# Reviewing a minibinder against a carboxypeptidase regulatory-like domain protein

The starting design was a 90-residue minibinder that set two helices against a carboxypeptidase regulatory-like domain-containing protein from Alcaligenaceae. All structures and outcomes here were predicted computationally and have not been tested experimentally.

Target: MQKTYHFDPKVIKQFMLTSAIAFGLYAGTQNMVQAQVQPQTYNQSNESIQYITGGFGNSEQNEIKAQSSNYNVHLTFADNAGAYLGNVQVVVTNQHNQSVFEASDTGPLLYIKLPDGTYNLKATYNNQTQSNTFRLQGNARVSNVIRWAPGN

Starting binder: SEEAKKIYQEILKILEQIYRKLRQIMKALRVIQKDLKKMYEEAKEDGDDDAAEQAEFLLNIVNTYISIVSDIIIALFAMHFATQQALDNQ

Here is the predicted structure of the unmutated complex.
């Protein structure tokens, strides 16, 4: 098997520098006239899971909620004082402890379309993990508000 | 007062703009992180220790940027909540 030269350290360094600069300039110049959130796809093996997440502010939350019928798992992340939380790491596993969905940087809203089955969801915020198990069958929908204590 | 309401509403709009930009930066950092993890694993599989060390070095830099952006986003949520509470009290 012939190895390629894309592992050249100089090429890796140049790729990273160029990518970081390009993404920084792109994000800094993007027009923010209207907030929009879009469905995303999580792919693993032969499975494709649709989800949508975000909701910083009322406009973005309303955009996500308008799409709620496309998803059978509806999660909201908040603290006990009622503040909405972002930066939630989510892992969903099946009955064999195999990961079927993972997402970083989720919240305050996270809507997921999962096939029928029994799942365990772990949500981590500020190094504190909460877990629950749920079952989806037919047209069932799961809605949950997951809460963490406010910071010290 | 009406002047305080206007100021709080403007702050909320600015926070939302900053958040959207940081969210896009975080998305790009995660793509780069995934690419670097792949390069590291391929270098280790090939026994190329020099390439693996350079991928790991770049991964440490990207992970630091991700951590910084994550902390800023957490602060934005706290500021948004406090500002919204102040607005509601007007």

Binder L15, E16, Y19, L76, F77 and H80 gathered around target F56. On the binder's first helix, R23 and R30 formed salt bridges with target E60 and D105, while I32 lay against target S19 and F23. On the second, S70, I73 and I74 met target N87. Each round mutated the incumbent, the best binder so far.

## Round 1: Y to H at position 19, Q to R at position 24

Carrying both mutations, the binder was predicted to be weaker than the incumbent. Binder H19 still lay against target F56, and R24 turned a glancing contact into packing on target Y26 and a hydrogen bond to target Q30. The smaller ring may have covered F56 less well, though neither mutation was tested alone.

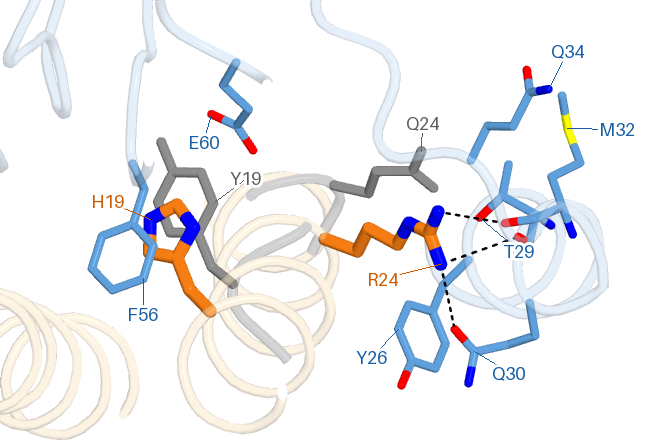
Binder Q24R and Y19H near target Y26, Q30 and F56, with old side chains gray, new ones orange and target residues blue. Each close-up shows one of several predicted models, with close polar atoms joined by dashes; the text counts only contacts that most of the models share.

## Round 2: A to W at position 51, F to I at position 81

With this pair, the binder bound far worse in the prediction, and no reliable pose emerged. Binder A51 had grazed target F7, while F81 had rested on target G82 and A83. Crowding by tryptophan or loss of the flat ring against that loop could have been responsible.

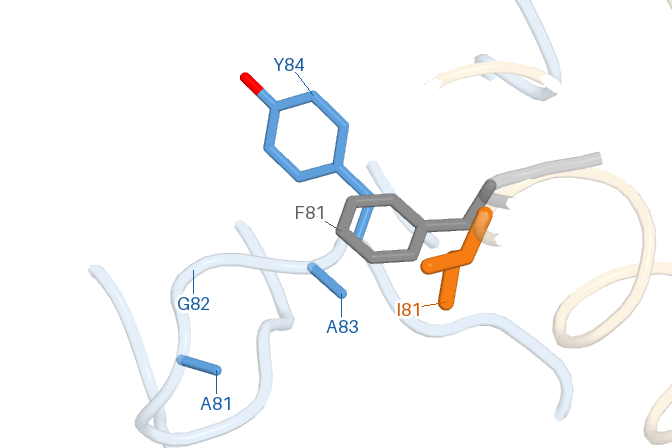
Binder F81I beside target A81, G82, A83 and Y84.

## Round 3: Y to L at position 19, R to Y at position 30

Modeling suggested that, upon these mutations, the binder lost affinity. Binder L19 stayed on target F56, but the uncharged Y30 traded the salt bridge with target D105 for packing on S104. The pose shifted, and binder R20 replaced R23 as the partner of target E60.

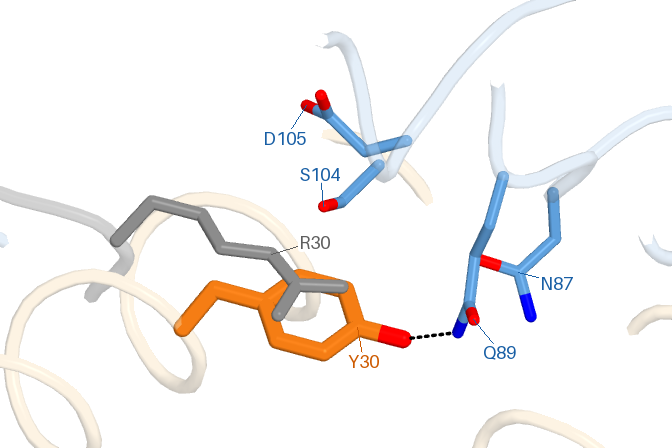
Binder R30Y beside target S104 and D105.

## Round 4: E to D at position 16

Edited this way, the binder was expected to hold the target less strongly. Binder E16 had leaned on target F56; with D16, the pose became uncertain. Aspartate keeps the charge but is one carbon shorter and less suited to a helix, so reach or helix stability may have mattered.

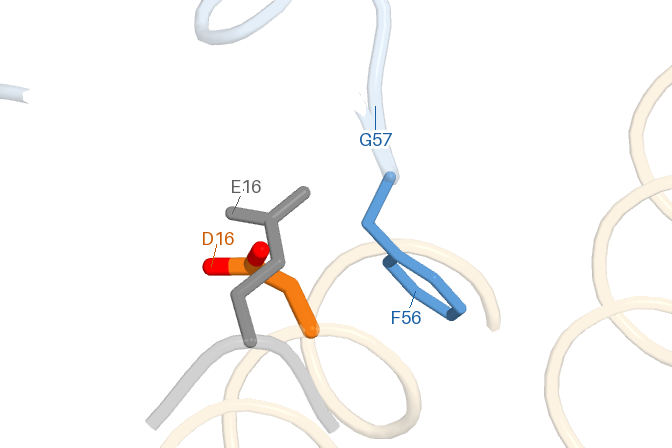
Binder E16D beside target F56 and G57.

## Round 5: R to K at position 23, R to I at position 30

Together, these mutations impaired predicted binding and left no dependable pose. The binder's two arginines had paired with target E60 and D105. Isoleucine cannot form a salt bridge and lysine offers fewer hydrogen-bonding options, so either site may have suffered.

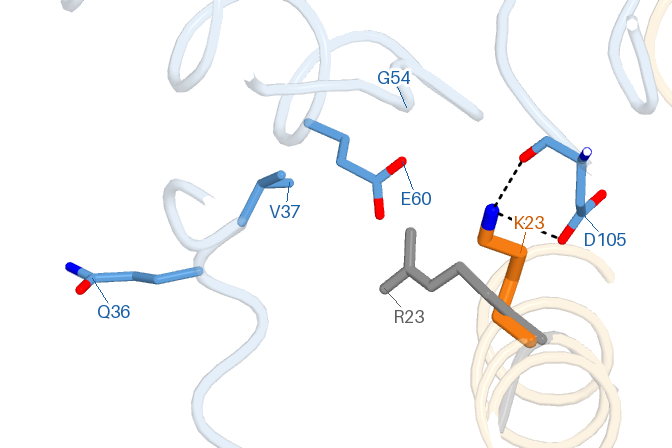
Binder R23K near target E60 and D105.

## Round 6: Y to R at position 19, I to Q at position 73

Grafting these onto the incumbent greatly loosened its modeled grip. Binder Y19 had packed against target F56 and I73 against target N87. Both replacements were more polar and flexible, perhaps poorer packing surfaces, but no trustworthy pose was available to confirm this.

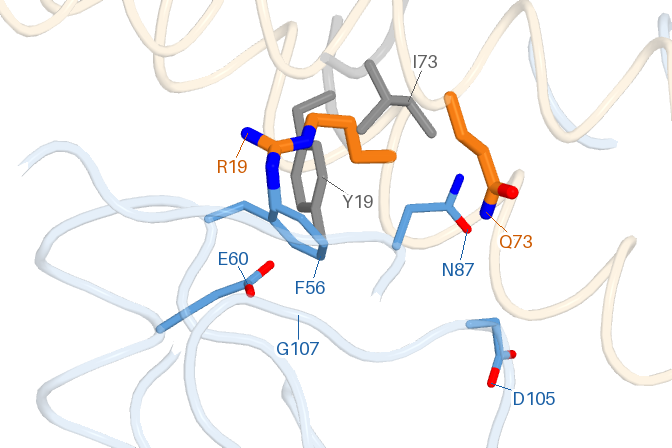
Binder Y19R and I73Q near target F56 and N87.

## Round 7: Q to Y at position 54

With tyrosine here, the binder was predicted to be much like the incumbent. Binder Q54 had only brushed target P9, whereas Y54 lay against target Q14 and L17. The pose moved and binder I32 left target S19, so gains and losses may have canceled.

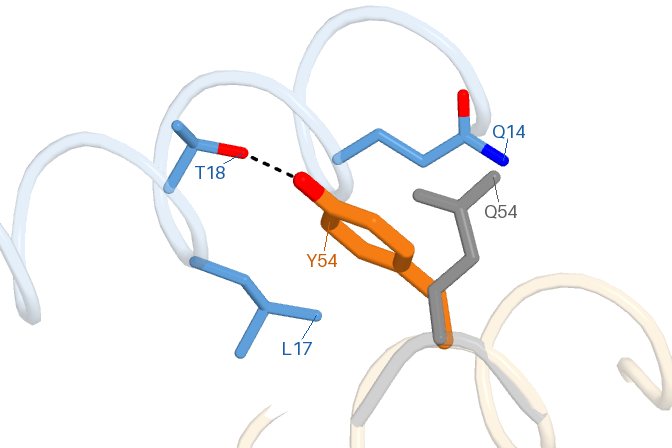
Binder Q54Y near target Q14, L17 and T18, with the old binder superimposed on the new pose.

## Round 8: R to H at position 30, M to F at position 39

Carrying this pair, the binder was computed to bind worse. Binder H30 touched target S104 without the salt bridge to D105, and position 39 moved from target F7 to K10 and V11. Binder S70, I73 and I74 also lost target N87, leaving several possible causes.

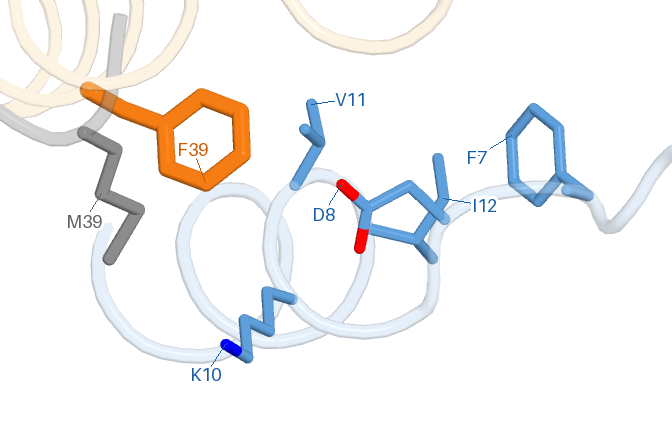
Binder M39F near target F7, K10 and V11.

## Round 9: Q to I at position 17, E to V at position 42

Modeling suggested that the binder retained its affinity. Neither binder position had held a steady contact; afterward I17 still had none and V42 merely skimmed target Y5. The added hydrophobic side chains apparently found little to bury against.

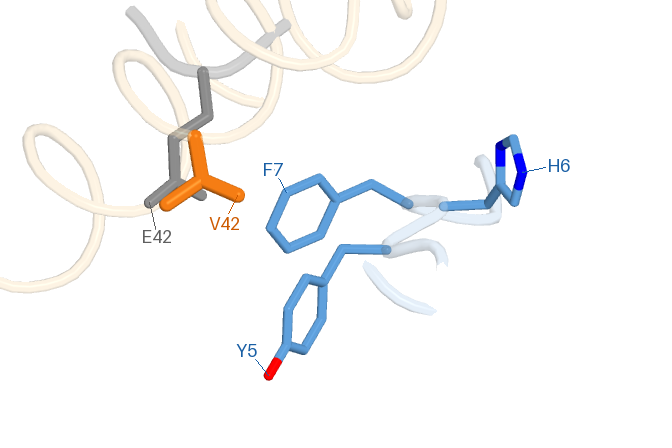
Binder E42V near target Y5, H6 and F7.

## Round 10: I to H at position 74

With histidine here, the binder was expected to bind about as strongly. Binder H74 kept isoleucine's contact with target N87 and added Y125, while binder F77 reached target Y84. The site appeared to tolerate a polar ring without rewarding it.

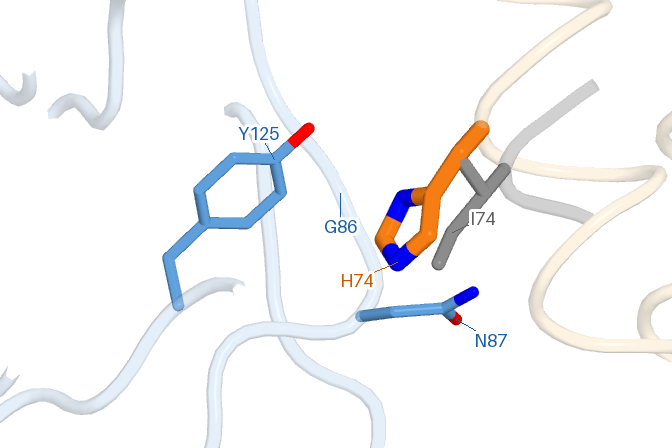
Binder I74H beside target G86, N87 and Y125.

## Round 11: Q to K at position 17

This mutation made little difference to predicted binding. Like glutamine and isoleucine before it, binder K17 had no lasting target contact. Elsewhere, binder I32 gained target T18 and I74 let go of target N87.

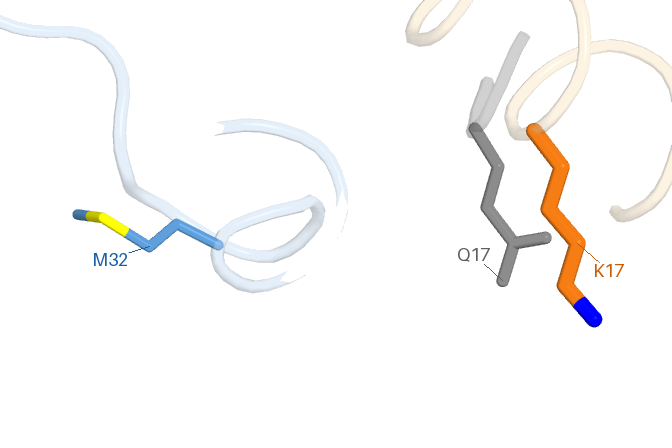
Binder Q17K with target M32.

## Round 12: M to N at position 26, F to N at position 77

Grafting both asparagines onto the incumbent improved its modeled grip, and this design became the incumbent. Binder N26 hydrogen-bonded to target D105, where methionine had only packed. Binder F77 had touched target F56, L85, G86 and P108; N77 kept L85 and hydrogen-bonded to the G86 backbone and to Y125. Binder I74 moved from target N87 to Y125 and N126.

The small amides plausibly satisfied polar groups that hydrophobic side chains could only cover, though their separate contributions remained unknown.

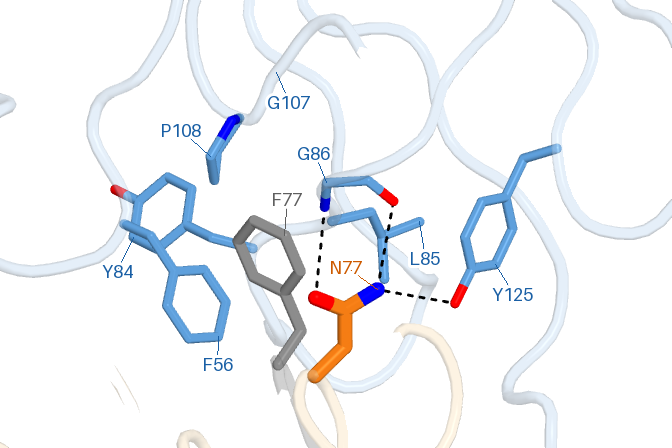
Binder F77N among target F56, L85, G86, P108 and Y125.

## Round 13: K to Q at position 27

Carrying glutamine, the binder was predicted to be stronger, and the mutation was kept. Both lysine and glutamine at this first-helix position only grazed target Q40 and D105, so the contacts did not explain the gain.

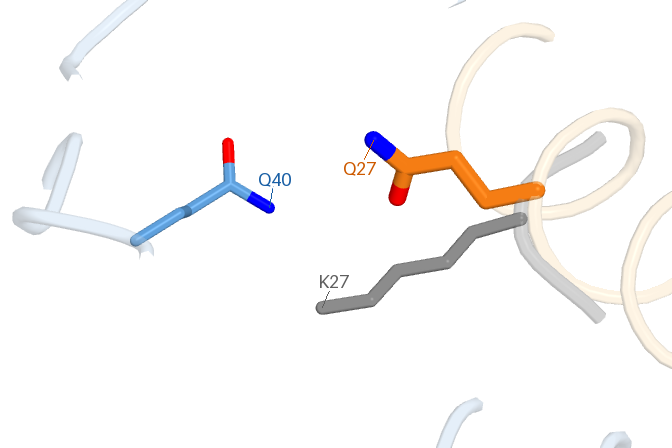
Binder K27Q near target Q40.

## Round 14: R to E at position 23

With this charge reversal, the binder was computed to bind far worse and had no reliable pose. In the incumbent, binder R23 hydrogen-bonded to the backbone of target D105. Glutamate could not donate that bond and was probably repelled by the acidic surroundings.

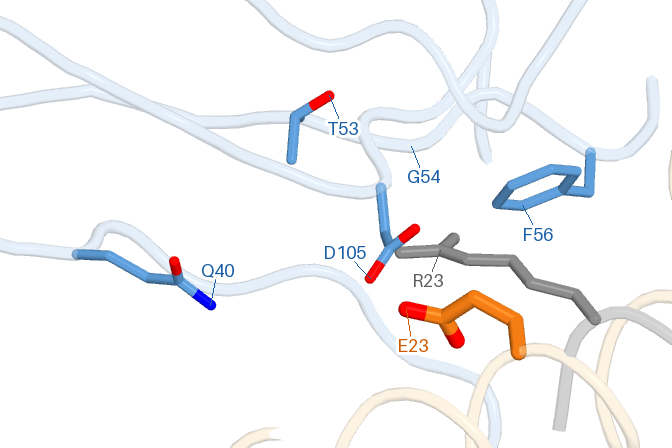
Binder R23E near target T53, F56 and D105.

## Round 15: R to H at position 20, K to A at position 21

Modeling suggested that the binder gained affinity, and both mutations were carried forward. Binder H20 replaced arginine's salt bridge to target E60 with a hydrogen bond. Position 21 kept a faint touch on target Y26 but lost Q30. Binder R23 added packing on target D105, while N26 lost its contacts there. Shorter side chains may have settled more easily, but the contacts gave no clear explanation.

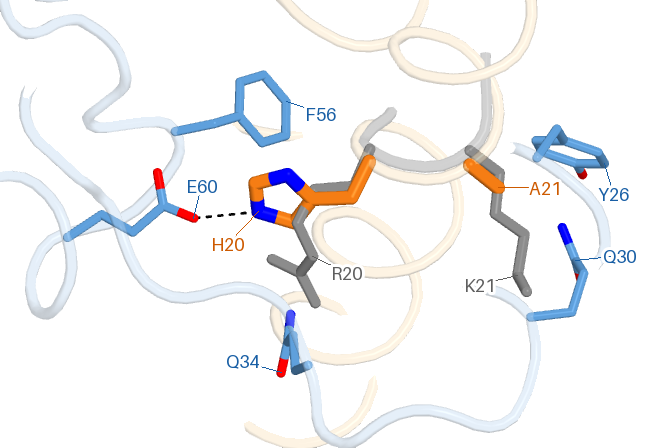
Binder R20H and K21A near target Y26, Q30 and E60.

## Round 16: L to I at position 58, S to A at position 70

So edited, the binder was expected to bind about as strongly as the incumbent. Binder I58 lost leucine's packing on target F7 and F15, and A70 gave up the hydrogen bond to target N87. Binder N26 regained its bond to target D105, so the lost contacts were either minor or offset.

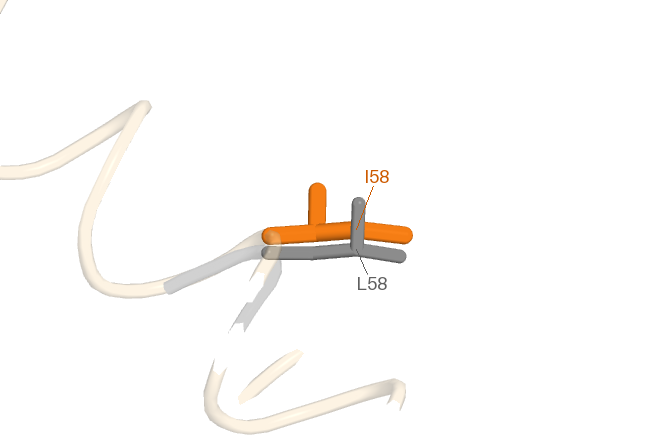
Binder L58I, with the old binder superimposed on the new pose and no target residue near enough to draw.

## Round 17: R to N at position 30, I to V at position 73

These mutations impaired predicted binding. Binder N30 hydrogen-bonded to target S104 but surrendered the salt bridge to D105, while the smaller V73 still touched target N87. The lost charge pair was a plausible cause, though it was not isolated.

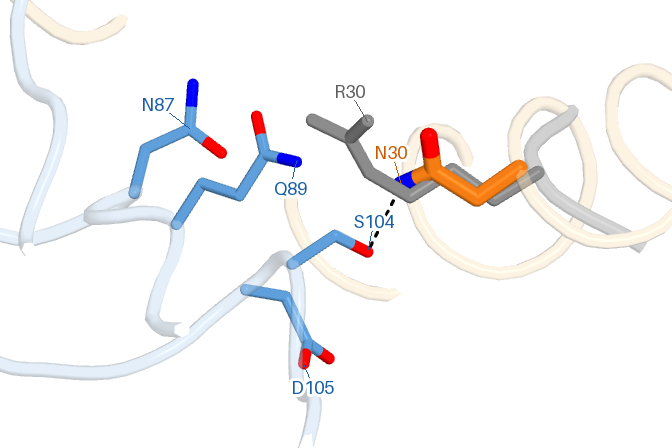
Binder R30N beside target S104 and D105.

## The final design

The best design came from round 15 and carried H20, A21, N26, Q27 and N77. It was predicted to bind far better than the start, with a confidently modeled interface.

Final binder: SEEAKKIYQEILKILEQIYHALRQINQALRVIQKDLKKMYEEAKEDGDDDAAEQAEFLLNIVNTYISIVSDIIIALNAMHFATQQALDNQ

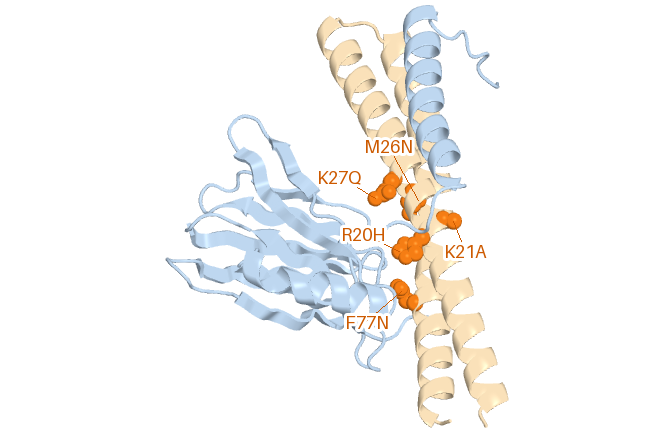
The final complex, with the target pale blue, the binder pale orange and side chains changed from the start as orange spheres.

## What the target wants

The predictions favored arginine at binder positions 23 and 30, facing target D105. Acid at 23 was especially harmful. Every replacement at 30 fared worse, although each came with another mutation.

Around target F56, they favored glutamate over aspartate at binder position 16 and, on paired evidence only, tyrosine at 19. Binder I73 on target N87 and F81 on target G82 and A83 also looked worth retaining. Binder I32, L36 and M39 supplied hydrophobic packing along the target helix from V11 to F23, though I32 and L36 were never varied.

Compact polar side chains were favored at several sites: binder N77 toward target G86 and Y125, introduced with N26; H20 toward target E60, introduced with A21; and Q27, the only gain isolated to one mutation.

The predictions offered no reward for the changes tried at binder positions 17, 42, 54, 58, 70 and 74. They argued against trading either arginine for a neutral contact, or assuming that extra packing alone would strengthen binding.